Antibody mutations at the surface of a cyanobacterial DUF3104 protein

The target is a DUF3104 domain-containing protein from Cyanobacteriota: MPPIFLSVKAGMTVICGSTETDDWWMADVIHVDGGARNPGVPTLFQVADVDDGTVRWICADLVTHIVPRV

The starting binder is an antibody Fv with heavy and light chains: VH: EVQLQQSGAELVRPGASVKLSCTASGFTVSSYVMHWVKQRPEQGLEWIGRIVTRYGNTRYAPKFQDKATITADTSSNTAYLQLSSLTSEDTAVYYCTRFYRRRGKREEYWGQGTTLTVSS VL: DIQMTQTTSSLSASLGDRVTISCRASQDIIKILNWYQQKPDGTVKLLIYYASKLASGVPSRFSGSGSGTDYSLTISNLEQEDIATYFCQQDFAYPYTFGGGTKLEIK

Folding the sequences together gives this model.
């Protein structure tokens, strides 16, 4: 299966970290940044934590789930 | 000790507006996202929306998009829910809550609820 | 919207009993499911989060289980103070939604 982060776009909500541990959190995606070697492959996301609003940049591979849009 | 203190019961007429308040103690609202929930006996609990209090940006359930306005005042450590064009469908108890699920853990506090009665 | 269904609206049990309350989501919510207790006075308290994790200060006689679309709350060793209405809630996708509630009475 292709990595989930390849499908991440701005406006989505995602889960960061493994839900099988206590280290996961949810975020709204603000911006998707491509890689220098391959701009079409996301490397960084700017996200806002859904619980406290904190804005940060994360590595794309931290994303483990995309919340389905309705 | 974390507490959310909500404003007192309101009796209002149809067509009016009302602004309900939720004042925090034991934490600073500007560090959190604040939520509002509506409860009617026969319709149960409904999530209205939330505000990222530091930046003021909001999200609403579609049902409440044109009914509710959520704001916050960091200087008074208070979140607000304004309801417009009131009808009998707005008669309910309204709760404010603070969710926080950092690293998968959840710290959650609820206000005591505010009863709103819309009566002609 | 993700619909949350609690098919049992009320339930009667005796002190010391074990009761199980069911909740079904209209789609997979990957265990992002909470259980709340609302006392008759209106006080709301989180019992279980992430389907099975016990919230701080909640007695261990409360437990949760489930995955995918099917979830349950179990109350063991039922006590008088457990008279309440119990709601499931998903906070996986906006808008967050609640089940219709299960009112627990003790005979």

The target site combines acidic loops, carrying Asp22, Asp23, Asp51 and Asp52, with the strand residues Asp28 and His65 and the nonpolar side chains of Ile15, Trp24, Val67 and Pro68. Residues are numbered sequentially along each chain, not by an antibody scheme. All structures and binding outcomes here are computational estimates, and none has been measured. Each mutant is made from, and compared with, the best design so far.

What does heavy V33Y+Y100W do? Val33 in CDR-H1 and Tyr100 in CDR-H3 both rest against target Asp51 and Asp52, and Tyr100 hydrogen bonds to Asp52.

Result: The pair is expected to reduce affinity sharply, and no reliable complex emerges. Enlarging both residues may crowd the acidic loop.

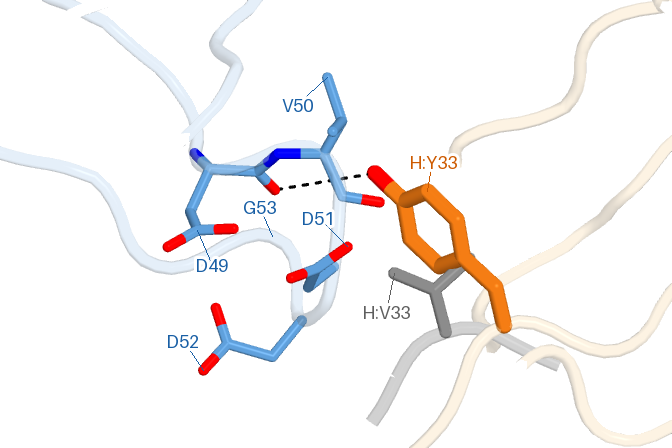
Heavy V33Y beside target Asp51 and Asp52, with the old side chain gray, the new one orange and target residues blue. Only one of the repeated predictions is pictured each time, with dashes for its possible hydrogen bonds; only those that persist from model to model count as bonds in the text.

How about heavy Y55R with light I30V? Tyr55 in CDR-H2 grazes target Gly53, while Ile30 in CDR-L1 leans on target His65.

Result: Predicted affinity is essentially unchanged, and neither mutation is kept. Arg55 only skims the target, and Val30 still reaches His65, so the main contacts may hardly notice.

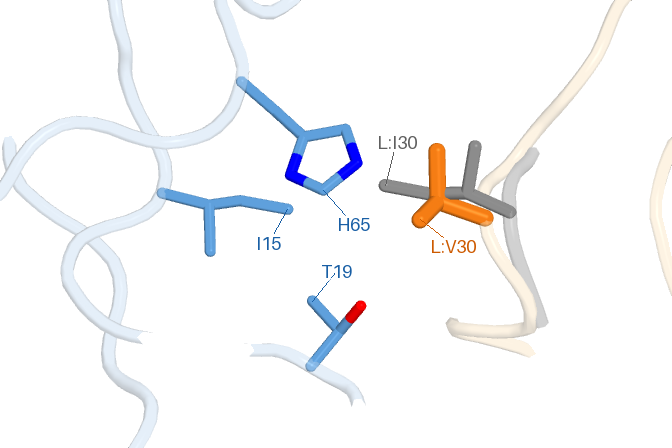
Light I30V near target Ile15, Thr19 and His65.

What happens with heavy V33K plus light I29V? Val33 sits against target Asp51 and Asp52, while Ile29 has no consistent target contact.

Result: This mutant is expected to reduce affinity. Lys33 gains a salt bridge to Asp51 and a hydrogen bond to the target Val50 backbone, but salt bridges from heavy Arg50 to target Asp28 and heavy Arg102 to target Asp49 disappear. Fitting in the long lysine may disturb its neighbors.

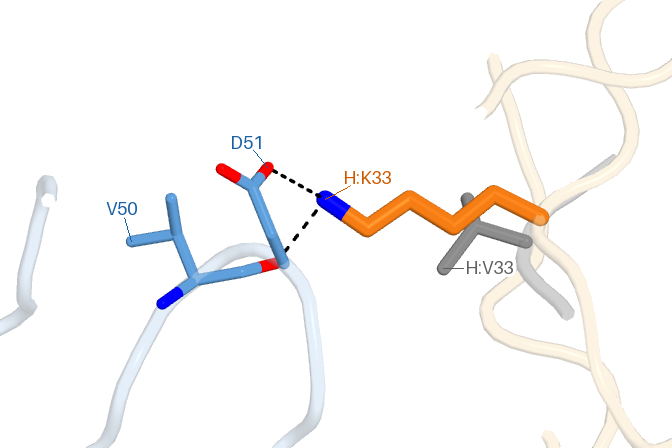
Heavy V33K by target Val50 and Asp51, with the old binder overlaid on the new pose.

Where does heavy Y55H with light F92I lead? Tyr55 brushes target Gly53, and Phe92 in CDR-L3 covers target Ile15, Val67 and Pro68.

Result: Reduced affinity is expected. His55 remains marginal, while Ile92 retains only Val67. The likelier cause is that isoleucine cannot span this nonpolar patch as a ring does.

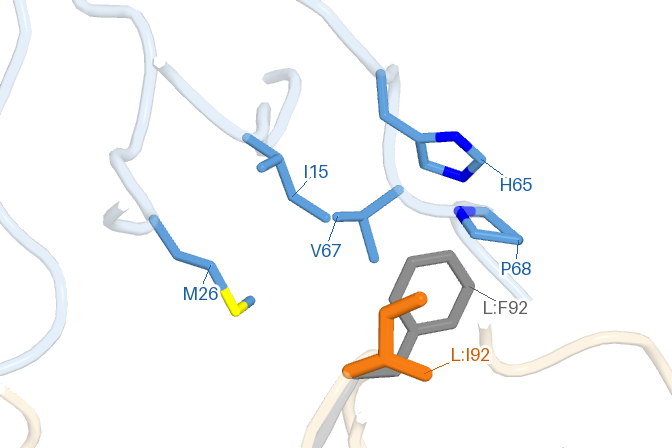
Light F92I among target Ile15, Val67 and Pro68.

How does heavy V33A+R103K fare? Val33 contacts target Asp51 and Asp52, and Arg103 in CDR-H3 lies against target Asp23.

Result: The pair is expected to enhance affinity and becomes the best design so far. Ala33 forms a backbone-to-backbone hydrogen bond with Asp51, Lys103 forms one with target Trp24, and heavy Tyr55 settles onto target Gly53. Smaller side chains may let the backbones approach, though the credit cannot be divided.

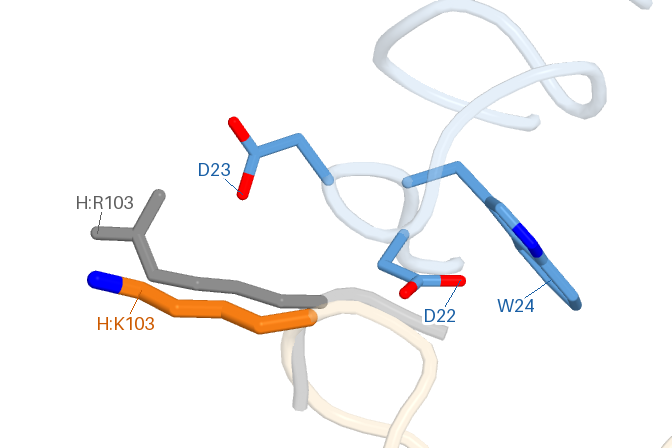
Heavy R103K beside target Asp22, Asp23 and Trp24.

What about heavy V52T alone? This CDR-H2 valine now only skims target Val50, Asp52 and Gly53.

Result: Enhanced affinity is expected, and the mutation is carried forward. Thr52 sits against Asp52 and Gly53, while heavy Arg54 gains contact with Gly53 and a hydrogen bond to target Thr54. Replacing a methyl with a hydroxyl probably suits this polar loop without adding bulk.

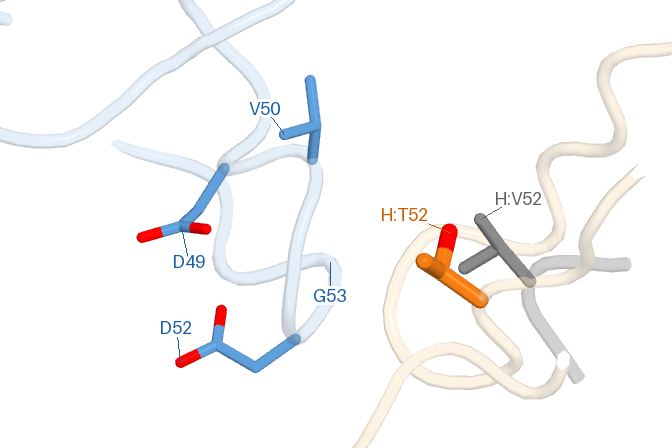
Heavy V52T near target Val50, Asp52 and Gly53.

What does heavy A33H bring? Ala33 nestles against target Asp51, their backbones hydrogen bonded.

Result: A large reduction in affinity is expected, with no dependable binding pose. As with the earlier tyrosine, a ring here probably leaves too little room for the target loop.

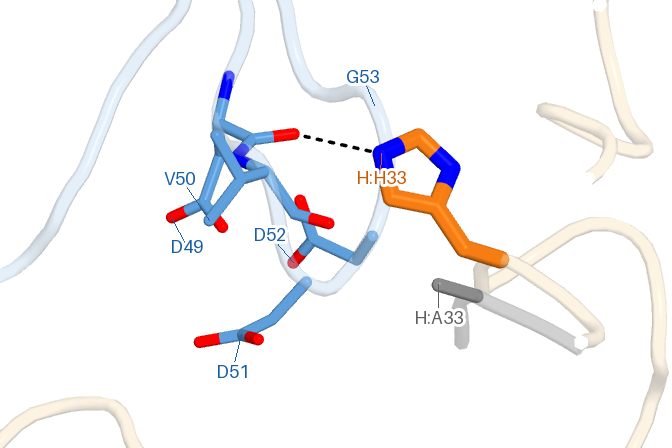
Heavy A33H beside the target stretch from Asp49 to Gly53.

How does light Y50H+A93I compare? Tyr50 in CDR-L2 contacts target Thr19 and Trp24 and hydrogen bonds to Thr19, while Ala93 in CDR-L3 grazes target Val67 and Pro68.

Result: These mutations are expected to reduce affinity. Ile93 meets Val67 and Pro68 more fully, but His50 keeps only Trp24. Histidine is probably too short to replace tyrosine's hydrogen bonding to Thr19.

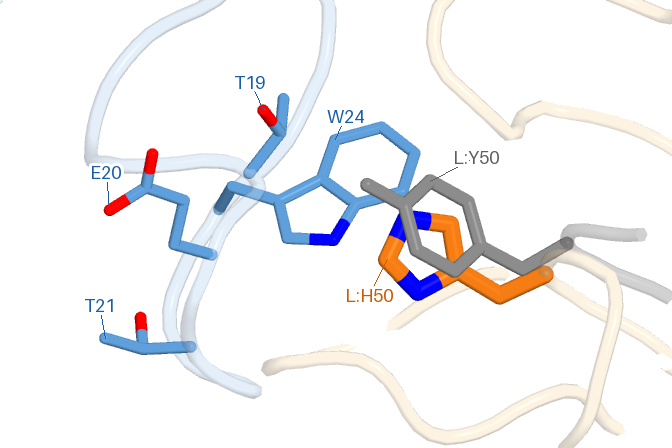
Light Y50H near target Thr19 and Trp24.

What follows from heavy T52N? Thr52 touches target Asp52 and Gly53.

Result: Affinity is expected to stay about level, so threonine remains. Asn52 keeps only Gly53, but heavy Arg54 and Gly104 gain hydrogen bonds to the backbones of target Asp52 and Asp22, respectively. Either small polar residue seems acceptable.

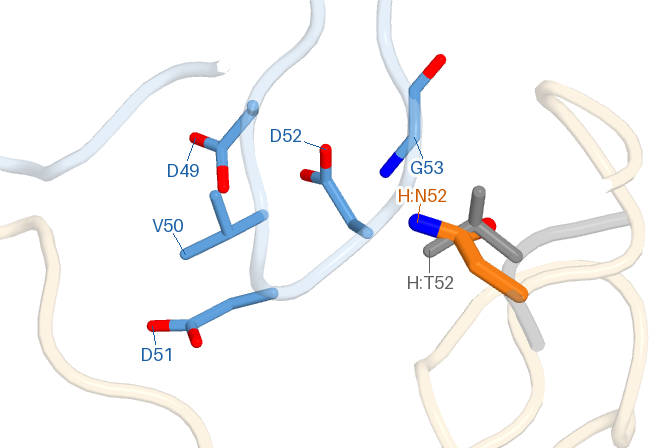
Heavy T52N beside target Asp52 and Gly53.

What comes of heavy T53L with light Y94L? Thr53 in CDR-H2 makes no lasting target contact, and Tyr94 in CDR-L3 lightly touches target Thr13, Asp28, Val50 and Val70.

Result: This combination is expected to enhance affinity and is now the best design so far. Leu53 stays off the target and Leu94 merely grazes Val70. Heavy Tyr100 gains a hydrogen bond to target Asp52, but heavy Thr52 loses its packing and heavy Arg102 its salt bridge to target Asp49. The contacts do not clearly explain the gain.

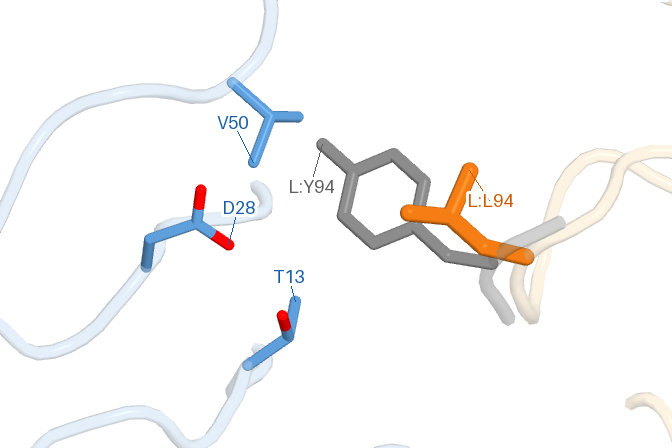
Light Y94L near target Thr13, Asp28 and Val50.

How does heavy R54K behave? Arg54 in CDR-H2 lies on target Gly53 and hydrogen bonds to Thr54 and the Asp52 backbone.

Result: Little change in affinity is expected, and arginine stays. Lys54 loses the backbone bond but keeps Gly53 and the bond to Thr54, suggesting that either long, basic side chain serves.

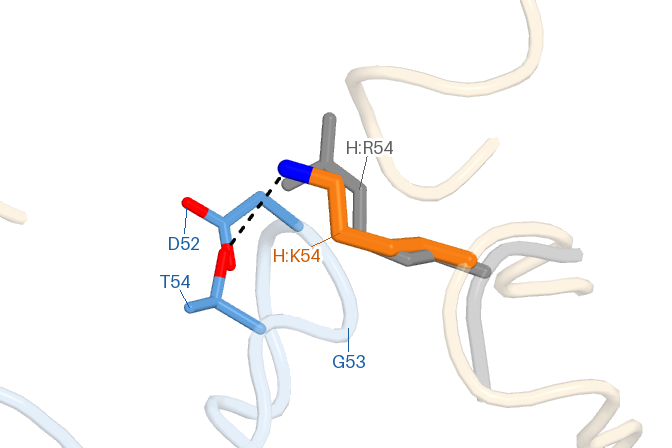
Heavy R54K beside target Asp52, Gly53 and Thr54.

What is the effect of light I32T? Ile32 in CDR-L1 presses against target Trp24.

Result: The mutation is expected to reduce affinity. Thr32 hardly reaches Trp24, and a shorter, more polar side chain probably covers the indole ring poorly.

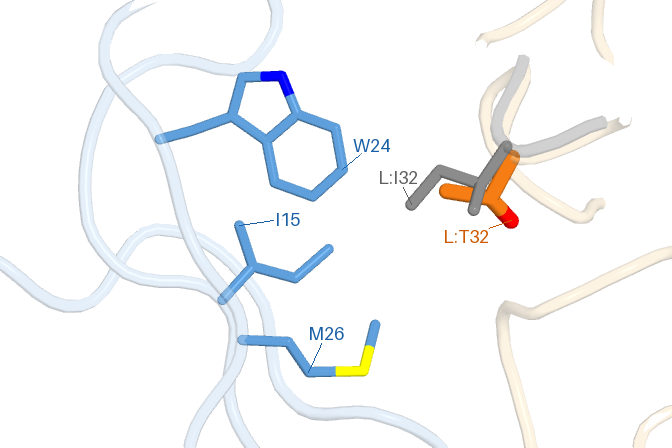
Light I32T near target Ile15, Trp24 and Met26.

What about heavy Y55V with light A93Y? Tyr55 now rests on target Ile30, Ala48 and Gly53, while Ala93 skims target Val67, Pro68 and Val70.

Result: Predicted affinity falls steeply. Val55 no longer reaches Ile30. Tyr93 meets Pro68 and Val70, but neighboring light Phe92 loses Val67. Both lost reach at heavy 55 and crowding at light 93 could contribute.

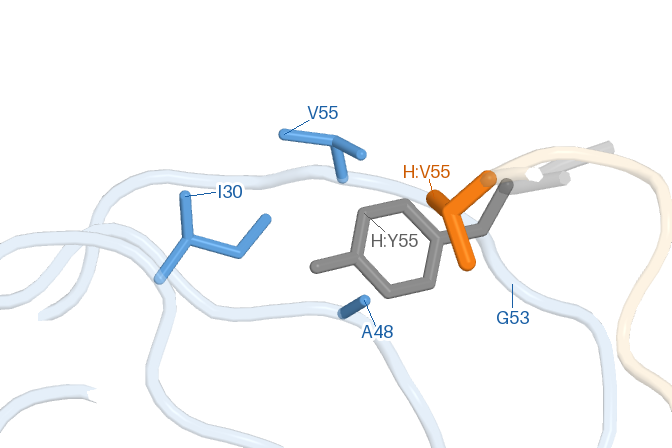
Heavy Y55V by target Ile30, Ala48 and Gly53.

How do heavy F99Y and light I32Q do together? Phe99 in CDR-H3 just brushes target Asp51, and Ile32 contacts target Trp24.

Result: Together they are expected to reduce affinity. Tyr99 stays peripheral and Gln32 still touches Trp24, so the contacts say little. As with threonine, a polar residue may be a poorer partner for the ring.

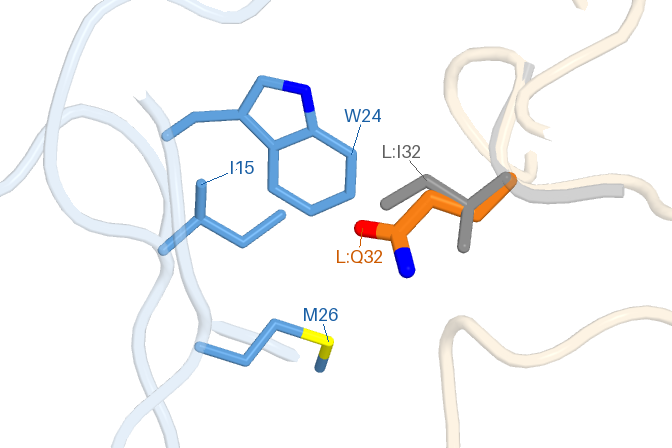
Light I32Q near target Ile15, Trp24 and Met26.

What does heavy Y32N+R50H change? Tyr32 in CDR-H1 grazes target Asp51 and Asp52. Arg50 in CDR-H2 forms a salt bridge with target Asp28 and touches target Val50.

Result: A reduction in affinity is expected. Asn32 is as marginal as before, while His50 makes no stable target contact. Shorter and mostly uncharged, histidine probably cannot replace arginine opposite Asp28.

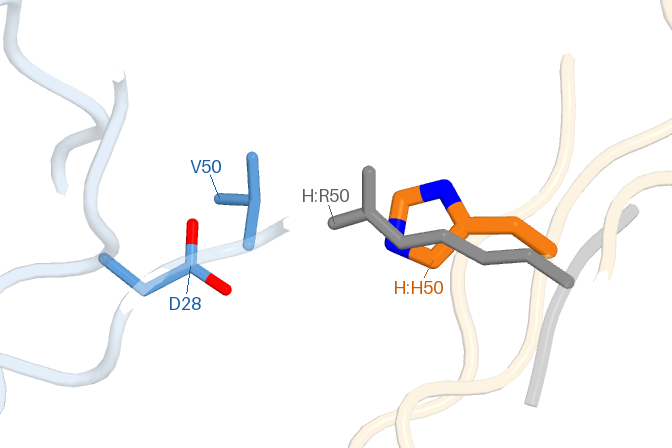
Heavy R50H facing target Asp28 and Val50.

What happens with heavy R101K plus light I30L? Arg101 in CDR-H3 lies against target Trp24 and holds target Asp51 through a salt bridge and a backbone hydrogen bond. Ile30 touches target His65.

Result: The mutant is expected to reduce affinity greatly. Leu30 retains His65. Lys101 keeps Trp24 and the backbone bond, and adds a bond to the Trp24 backbone, but the salt bridge goes, as does heavy Tyr100's bond to target Asp52. Charge alone seems insufficient, and arginine's flat, forked tip may matter.

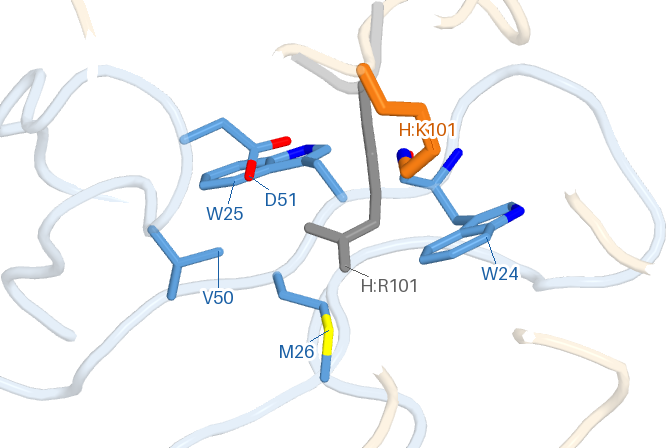
Heavy R101K near target Trp24 and Asp51.

How does heavy Y100A+R101Y turn out? Tyr100 contacts target Asp51 and hydrogen bonds to Asp52, while Arg101 spans target Trp24 and Asp51.

Result: Strongly reduced affinity is expected. Ala100 touches only Asp51, and Tyr101 preserves the Trp24 contact and backbone bond but cannot form a salt bridge. The pair probably loosens the hold on both aspartates.

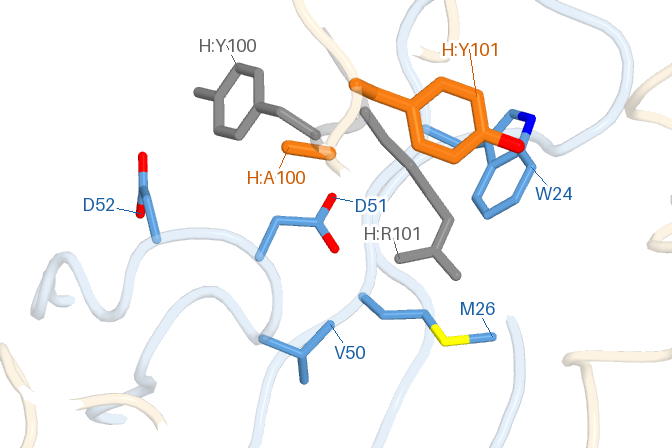
Heavy Y100A+R101Y by target Trp24, Asp51 and Asp52.

What about heavy A33V with light I30H? Ala33 is backbone bonded to target Asp51, and Ile30 rests on target His65.

Result: This is expected to reduce affinity substantially, and the complex cannot be placed with confidence. Valine may obstruct the close backbone approach, but the starting design accommodated it, so the new histidine or the altered surroundings may also be responsible.

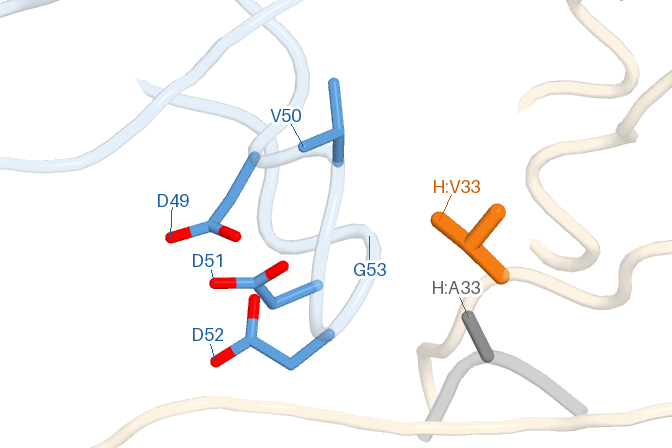
Heavy A33V beside target Val50, Asp51 and Asp52.

The best design overall carries heavy V33A+V52T+T53L+R103K and light Y94L: VH: EVQLQQSGAELVRPGASVKLSCTASGFTVSSYAMHWVKQRPEQGLEWIGRITLRYGNTRYAPKFQDKATITADTSSNTAYLQLSSLTSEDTAVYYCTRFYRRKGKREEYWGQGTTLTVSS VL: DIQMTQTTSSLSASLGDRVTISCRASQDIIKILNWYQQKPDGTVKLLIYYASKLASGVPSRFSGSGSGTDYSLTISNLEQEDIATYFCQQDFALPYTFGGGTKLEIK

Its interface is confidently modelled, and it is expected to enhance affinity greatly over the start.

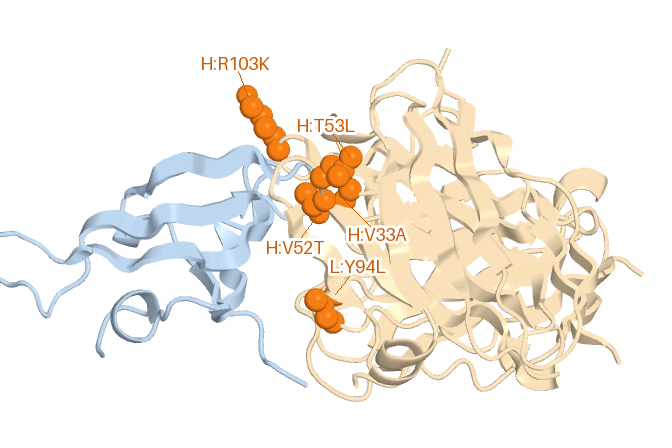
The final complex, with the target pale blue, the binder pale orange and side chains that differ from the start as orange spheres.

The predictions favor a heavy chain that fits closely around the target's acidic residues. That means a small alanine at heavy 33 beside Asp51, Tyr100 bonding to Asp52, and Arg101 pairing with Asp51. Heavy Arg50 and Arg59 form salt bridges with target Asp28. Along target Gly53 and Thr54, the preference is for a small polar residue at heavy 52 and arginine or lysine at 54, with Tyr55 reaching on to target Ile30.

On the light chain, the predictions favor mostly nonpolar cover: Ile32 on target Trp24, Tyr50 between target Trp24 and Thr19, an aliphatic residue at 30 against target His65, and Phe92 across target Ile15, Val67 and Pro68. Light Lys53 adds a salt bridge to target Asp22.

They disfavor rings or long side chains at heavy 33, polar residues at light 32, and replacing heavy Arg50 or Arg101, even with lysine at 101. Bulk at light 93 also looks unpromising. Most of these preferences come from paired mutations, so the role of any one residue remains an inference.